Client: The target is the Clp protease adaptor protein ClpS from Armatimonadota.

Target sequence: MSQRIDLMPATAPAEEITESPNEQTQHSPPETDKPYVVIVYDDDWHSFGDVEVQLQKATACTLEKAEALAREIDSTGRAIVFAGSDVECERVANVLREIRLQVETDRA

Starting minibinder: EPLSEALYDDLYRLLRRRQRFIRDLARETGSDYAEVKAAFRDFFPFRFARFRDRNEDAIEASGDPGAAEALRRLFEDKKREFRAAYLERVRA

This is the structural model for those sequences.
Amino acid sequence: MSQRIDLMPATAPAEEITESPNEQTQHSPPETDKPYVVIVYDDDWHSFGDVEVQLQKATACTLEKAEALAREIDSTGRAIVFAGSDVECERVANVLREIRLQVETDRA
Amino acid sequence: EPLSEALYDDLYRLLRRRQRFIRDLARETGSDYAEVKAAFRDFFPFRFARFRDRNEDAIEASGDPGAAEALRRLFEDKKREFRAAYLERVRA
């Protein structure tokens, strides 16, 4: 077993999938008549291209927007990638989860 | 053959806990997430993408239950070591 293999620390709360957005950069637009948002979290699992393609598939955004969102996720740890109704956000989140992206829906 | 669902779930948990560790440490120290992420990668150069790309090799080791535990323990040790060093640096 090489030293390049990682082990998790003994952090008591297992996966806090429902993370608070209070640490957000506030540079993502809360242009926010919309009641709900979809949040994607950083991971080392996916390439930038994987994330960008899936964001376009899920939200129908431009490539330029998808690239900007992927950079924001990478540099800040997460980004709001979509805003809409609860049904729309559920649909978007499900598409993002097809490739096992770390995704939450939350009230705007 | 892709990794078993159980091994995929374990790798998923490790990746999520690493992201959370970086965010929590950044929050605790008032550092940018990207700063802590880069520092941790320099301290412990491990890439899940590279590990993912070796899925077939991991399948070969799928009958080795000690590998997953050793990986988990290594992550715990490195996070603890990095946290101590990073806090020392920030407080200096």

Consultant: All structures and outcomes here are model predictions, so experiments might show something different.

Client: The first trial is L74M/F75R, at two binder helix 4 positions with no steady hold on the target. If that is the only difference from the starting design, our reference, does binding stay the same?

Consultant: No, it is predicted to decrease, so the reference stands. No reliable pose emerges, leaving the cause unclear, though replacing an aromatic ring with a charge may disturb the binder's fold.

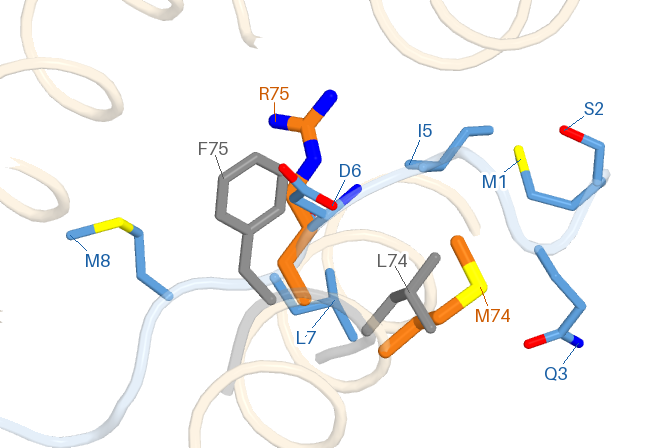
L74M/F75R, with old side chains gray, new ones orange and target residues, including M1, I5 and M8, blue. Throughout, dashed lines are the polar contacts of just the one model drawn; the text counts only contacts that most of the models share.

Client: In L15M/P65G, the binder's L15 in helix 1 rests against target D43, D44 and W45, while P65 in helix 4 makes no lasting contact. Does the variant gain or lose affinity?

Consultant: It gains predicted affinity and becomes the reference. In a shifted pose, M15 meets target D43, W45 and Q102, binder Y33 picks up target S75, and binder R18 stops packing against target D44. Flexible methionine may fit this surface better, but P65G could also contribute.

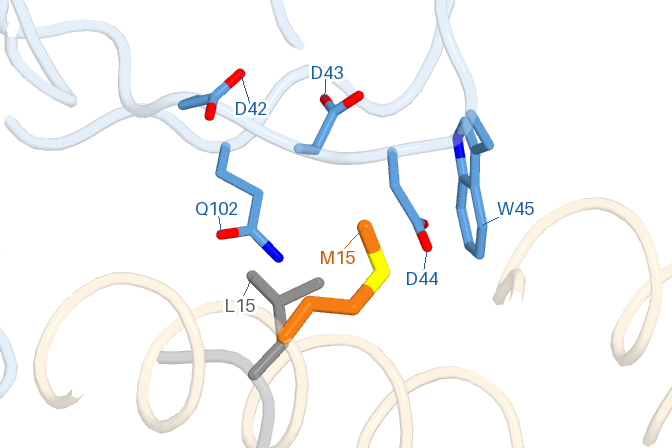
L15M beside target D43, D44, W45 and Q102.

Client: Binder Y33 in helix 2 hydrogen-bonds to target D42 and lies against D42, S75, T76 and G77. Binder E76 in helix 4 has no steady partner. Is Y33L/E76K stronger or weaker than the reference?

Consultant: Far weaker in the predictions, with no dependable pose. Leucine lacks both the hydroxyl and the broad ring, a likely cause, although E76K is not ruled out.

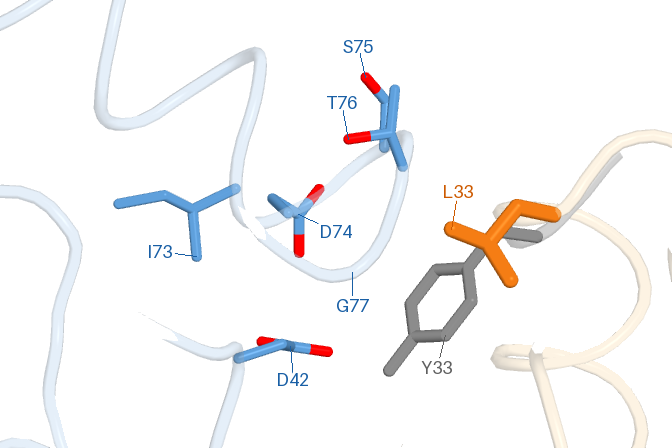
Y33L near target D42, S75, T76 and G77.

Client: Binder Y12 in helix 1 touches target Q102 and hydrogen-bonds to the V103 backbone, while binder A70 in helix 4 has no regular contact. Is Y12K/A70W likely to make the binder stickier?

Consultant: No, it is predicted to be much less sticky, and its placement is uncertain. Lysine may be unwelcome near the positive target R100, or tryptophan may crowd the binder's fold.

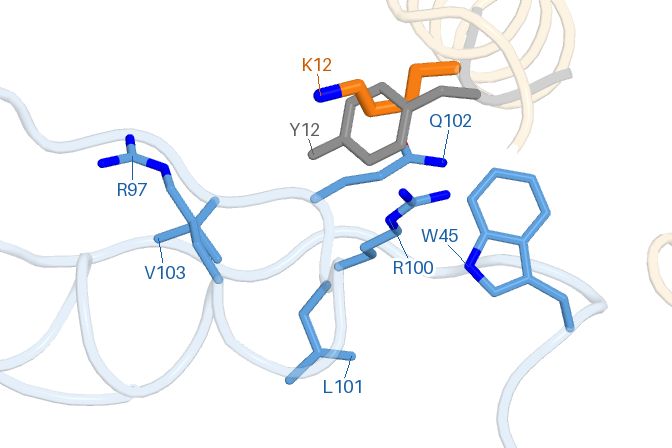
Y12K with target W45, R100, Q102 and V103.

Client: Binder F48 in helix 3 leans on target D44 and W45, and its backbone hydrogen-bonds to D44. Is F48M/F75Y, which also changes the unengaged F75, an upgrade?

Consultant: No, it is a predicted downgrade. The pose moves, M48 keeps only target W45, and Y75 just grazes target D44. Binder R18 gains a salt bridge to D44, which apparently does not make up for the lost packing and backbone bond.

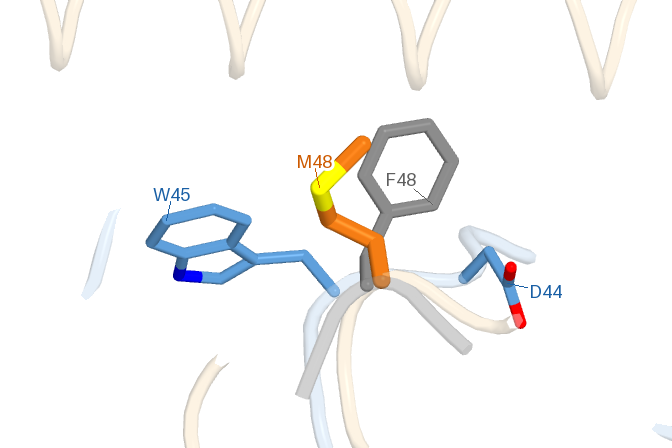
F48M next to target D44 and W45.

Client: Binder R13 in helix 1 has no stable contact, and K78 in helix 4 hydrogen-bonds to the backbone of target S2. With only R13Y/K78A changed, does binding stay the same?

Consultant: No, computed binding decreases, and no pose is trustworthy. Alanine cannot supply lysine's hydrogen bond, and both edits remove positive charge from a binder facing an acidic target. Either effect might matter.

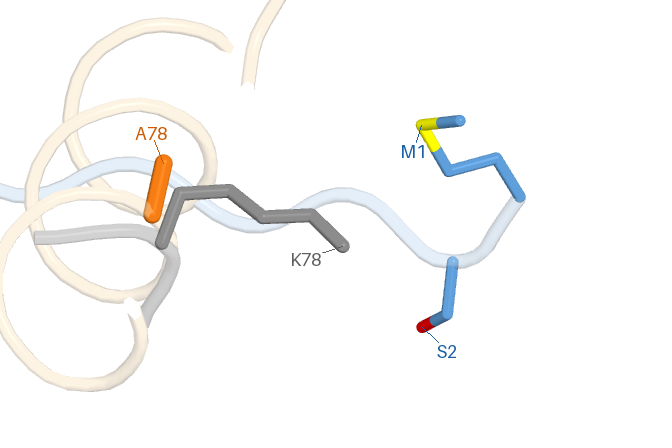
K78A near target M1 and S2.

Client: Binder A34 in helix 2 shares a backbone-to-backbone hydrogen bond with target S75. Does A34M gain or lose affinity?

Consultant: It loses a great deal of predicted affinity and finds no convincing pose. Here a single edit is responsible. The two backbones come so close that there is probably little room for a larger side chain.

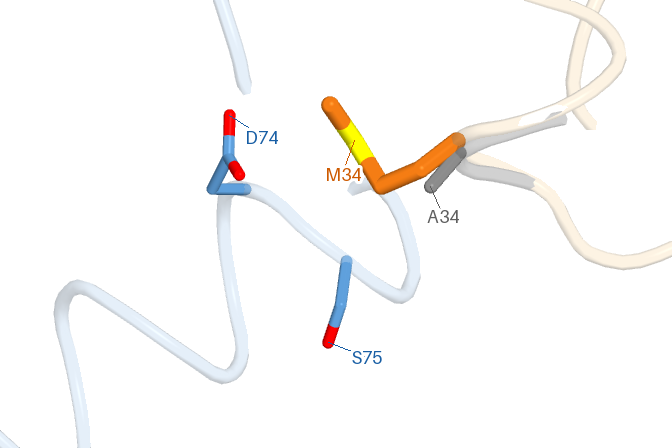
A34M beside target D74 and S75.

Client: Y33P/F75L replaces the binder tyrosine that meets target D42 and S75 through G77, along with the unengaged F75. Is it stronger or weaker?

Consultant: Far weaker, as modelled, with no settled pose. Like leucine, proline gives up the ring and hydroxyl, and it may also distort helix 2. The share due to F75L is unknown.

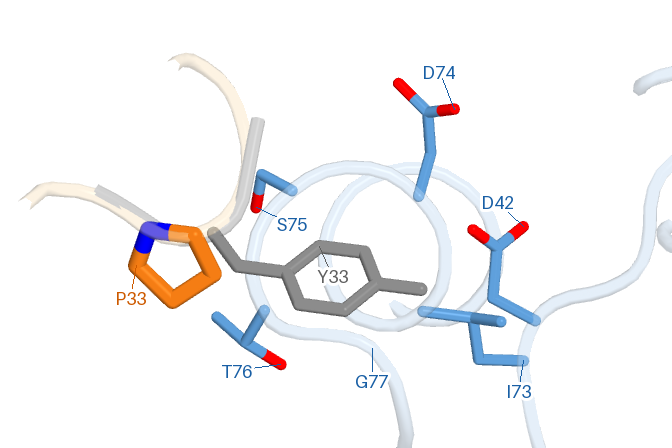
Y33P with target D42, S75, T76 and G77.

Client: Binder A67 in helix 4 makes no persistent contact with the target. Is A67Y likely to be stickier?

Consultant: No, it is expected to be less sticky. Y67 finds no steady partner either, but the pose changes. Binder Y8, R16 and R18 gain contacts with target M8, Y41 and D44 respectively, while binder M15 loses target D43 and binder F48 loses target D44. The added bulk may act indirectly, by altering how the helices sit together.

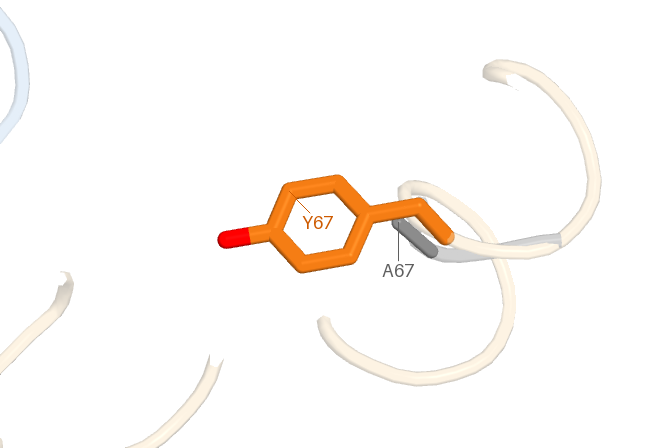
A67Y, with no target residue close enough to draw.

Client: In binder helix 1, Y8 rests on target R100, while L11 has no steady contact in the reference. Is Y8I/L11I an upgrade?

Consultant: Yes, it is a predicted upgrade, and both edits join the reference. I8 keeps target R100, and I11 reaches target W45. As the pose adjusts, binder Y12 leaves target Q102 and binder F48 leaves W45. Nonpolar packing by I11 on the tryptophan ring may explain the gain, though neither edit is tested alone.

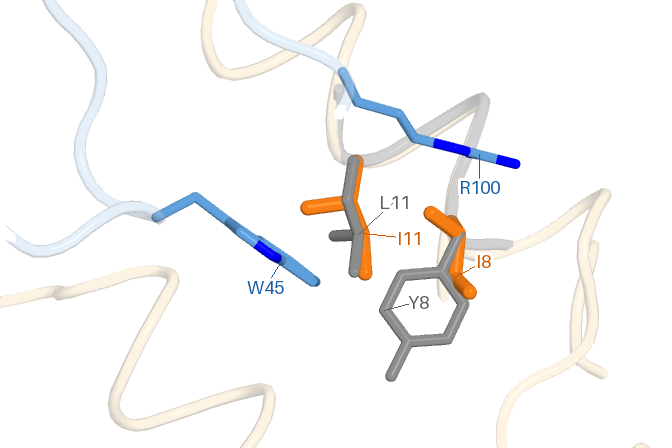
Y8I/L11I with target W45 and R100.

Client: Binder Y12 now hydrogen-bonds to target W45 and lies against W45 and R100. Binder R18, also in helix 1, forms a salt bridge with target D44. Does Y12E/R18Q leave binding unchanged?

Consultant: No, predicted binding drops sharply, and the pose is unresolved. Glutamate puts a charge where a ring was packed, and glutamine cannot form a salt bridge. Both could hurt.

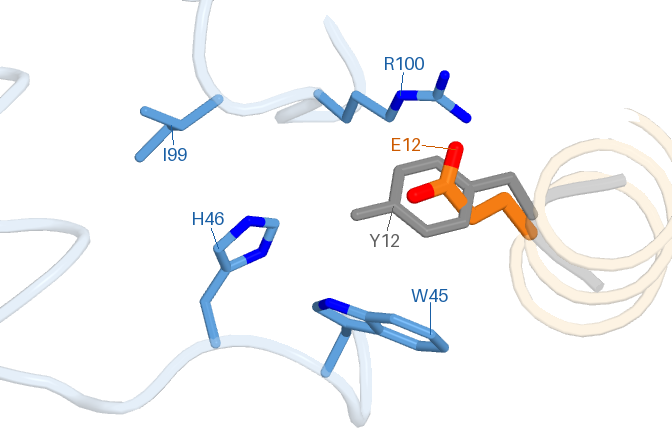
Y12E near target W45, H46, I99 and R100.

Client: Binder A34 nestles against target S75, their backbones hydrogen-bonded. Binder R52 in helix 3 lies on target W45 and bonds to its backbone. Does A34V/R52E gain or lose affinity?

Consultant: It loses heavily in the predictions, with no credible pose. Valine may crowd position 34, as methionine seems to. Glutamate cannot donate arginine's hydrogen bond, and it brings negative charge toward an acidic loop.

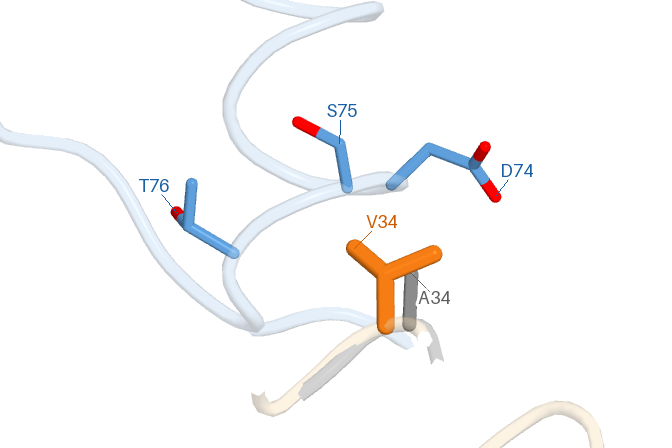
A34V beside target D74, S75 and T76.

Client: Binder E5 in helix 1 forms a salt bridge with target R100, and binder Y12 touches target W45 and R100. Is E5Q/Y12E stronger or weaker?

Consultant: Far weaker by prediction, again without a reliable pose. Both variants carrying Y12E fare badly, which suggests that charge is poorly tolerated there, although losing the E5 salt bridge may add to the damage.

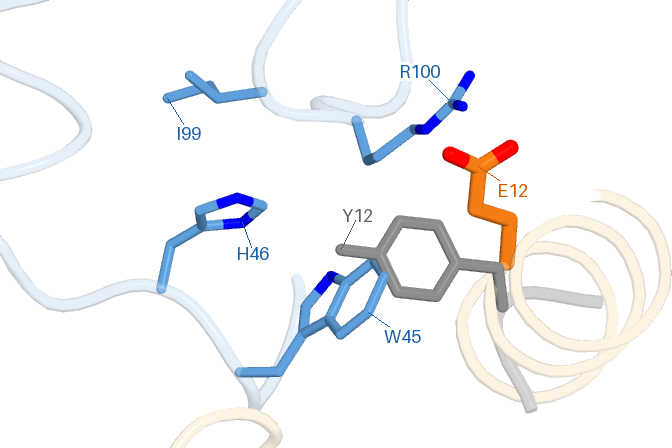
Y12E with target W45, H46, I99 and R100.

Client: Y12M alone replaces that same tyrosine, with its hydrogen bond to target W45 and its packing against W45 and R100. Is it likely to be stickier?

Consultant: Yes, it is predicted to be much stickier, and it becomes the reference. M12 still touches both target residues, so the hydrogen bond appears dispensable. A flexible, uncharged chain probably fits better against the tryptophan ring and the arginine's hydrocarbon stem. Lysine and glutamate are flexible too, but would bring a charge into that patch.

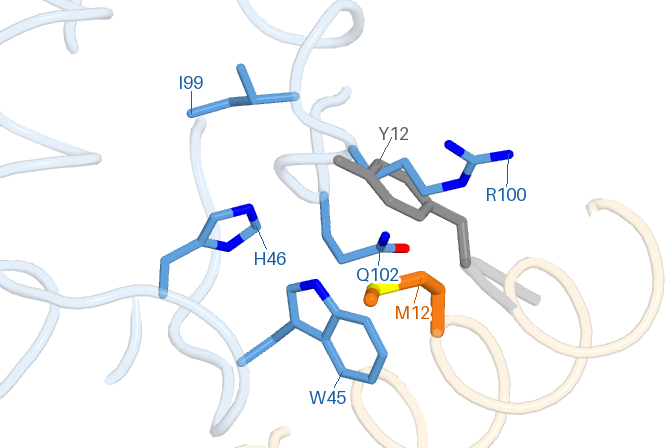
Y12M among target W45, H46, I99, R100 and Q102.

Client: Binder R41 in helix 2 makes a salt bridge to target D44, and binder L7 in helix 1 has no lasting contact. Is L7A/R41K an upgrade?

Consultant: No, it is a large predicted downgrade. K41 keeps the bridge and binder R18 adds another, while A7 remains unengaged. However, binder M15 loses target W45, and binder F48 loses its packing and backbone bond to D44. Lysine may hold this loop differently, or L7A may loosen the binder's core.

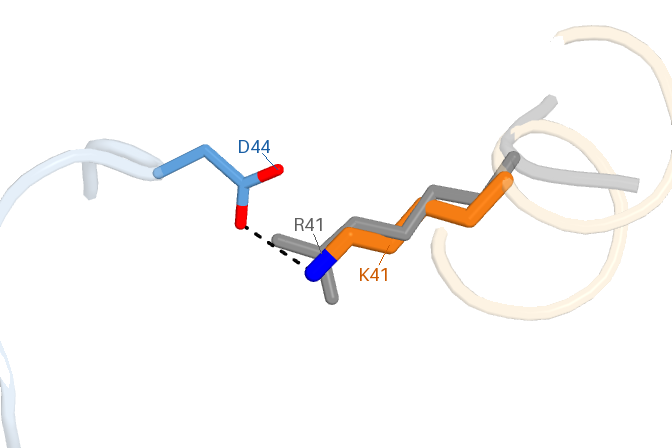
R41K beside target D44.

Client: R41K/N55L changes that same partner of target D44, plus a helix 3 residue with no regular contact. Does binding stay the same?

Consultant: No, computed binding falls steeply. L55 finds no partner, and binder K41 and R18 both bridge to D44. In the shifted pose, binder F48 trades target D44 for W45, and binder M15 loses W45. The repeated losses cast suspicion on R41K.

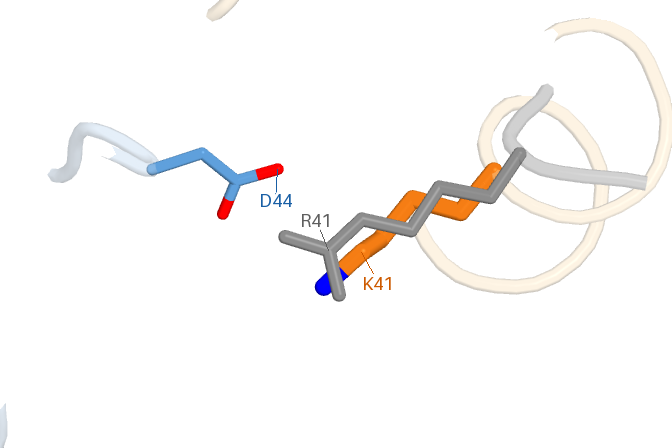
R41K with target D44.

Client: R41K/E56P again replaces the arginine bridging to target D44, along with the unengaged E56 in helix 3. Does it gain or lose affinity?

Consultant: It loses much predicted affinity. K41 and R18 bridge to D44, and P56 has no steady contact. The binder shifts: its R16 gains target Q102, its M15 loses target D43, and its Q19 trades target Y41 and G77 for a hydrogen bond to D42. Proline may strain helix 3, on top of any cost from lysine.

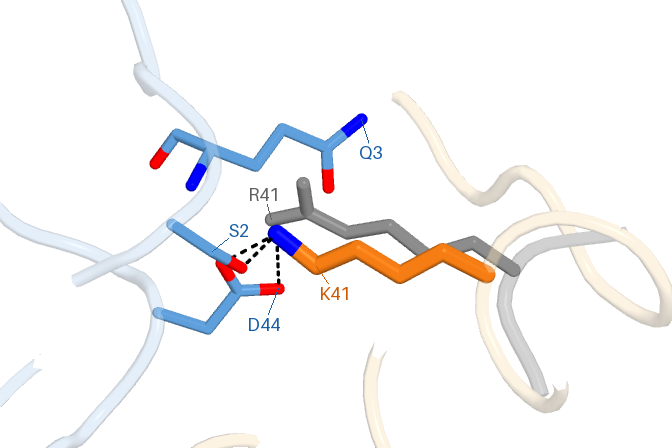
R41K near target S2, Q3 and D44.

Client: R41K/A49G alters two partners of target D44, since binder A49 in helix 3 bonds to it backbone to backbone. Is it stronger or weaker?

Consultant: Far weaker, as modelled. K41 and R18 bridge to D44 in an altered pose, but G49 and binder F48 lose their backbone bonds, and binder M15 loses target W45. Glycine may loosen the helix. R41K is never isolated, yet every variant carrying it fares badly, suggesting that arginine's broad, forked tip holds D44 in a way lysine cannot.

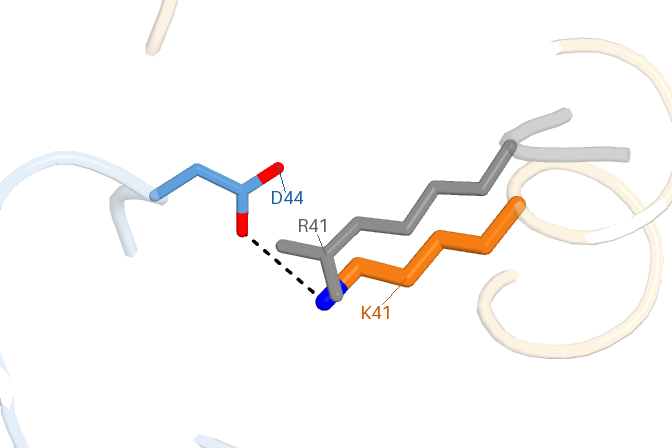
R41K next to target D44.

Client: Binder R16 in helix 1 lies against target Y41, while binder S62 in helix 3 has no stable contact. Is R16G/S62G likely to be stickier?

Consultant: No, it is predicted to be far less sticky. G16 only brushes target Q102, and G62 stays unengaged. Binder R18 gains a bridge to target D44, but binder M15 loses target W45, and binder Q19 and A34 lose their bonds to target G77 and S75. The glycines probably cost both packing and helix stability.

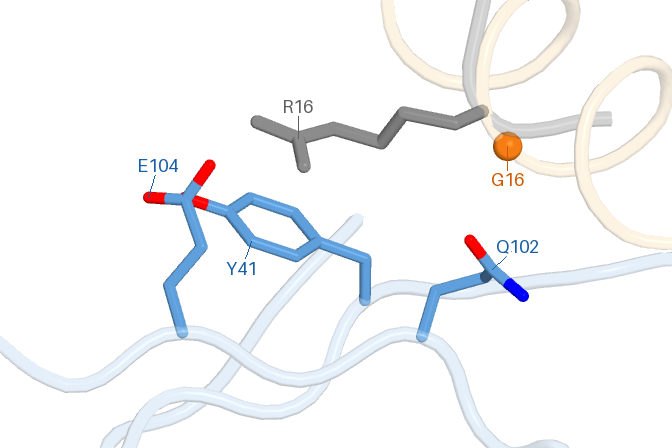
R16G with target Y41, Q102 and E104.

Client: Which design is best overall?

Consultant: The one carrying Y8I/L11I/Y12M/L15M/P65G. It is predicted to bind far better than the start, with a confidently modelled interface.

Final sequence: EPLSEALIDDIMRLMRRRQRFIRDLARETGSDYAEVKAAFRDFFPFRFARFRDRNEDAIEASGDGGAAEALRRLFEDKKREFRAAYLERVRA

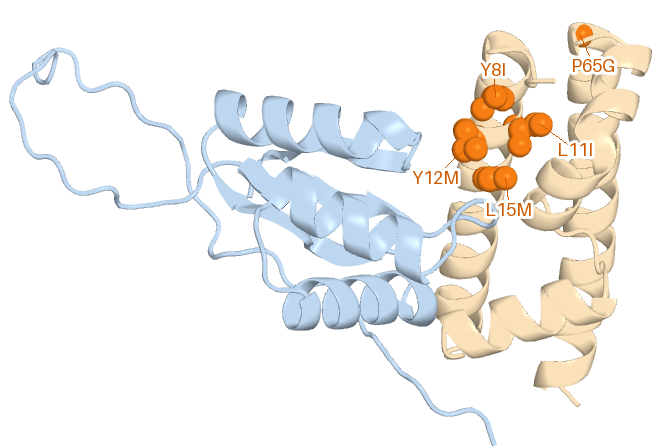
The final complex, with the target pale blue, the binder pale orange and side chains that differ from the start as orange spheres.

Client: What does this target want from a binder?

Consultant: The predictions favor nonpolar side chains along helix 1, around target W45 and R100: isoleucine at 8 and 11, and methionine at 12 and 15. Only M12 has its benefit shown in isolation. Binder E5 and D9 pair with R100's charge, while binder R16 and Q19 rest on target Y41.

In helix 2, they favor tyrosine at 33 for target D42, a small alanine at 34 against target S75, and arginine at 41 for target D44. Binder K37, never edited, bridges target D42 and D74. In helix 3, binder F48, A49 and R52 hold the target's D44 and W45 through packing and hydrogen bonds involving backbone atoms.

They disfavor bulk at 34 and, on the evidence of paired edits, charge at 12, loss of the ring at 33 or 48, lysine at 41, glutamate at 52, and glycine or proline at helical contact positions. An extra salt bridge to D44 does not appear to compensate for lost packing and hydrogen bonds.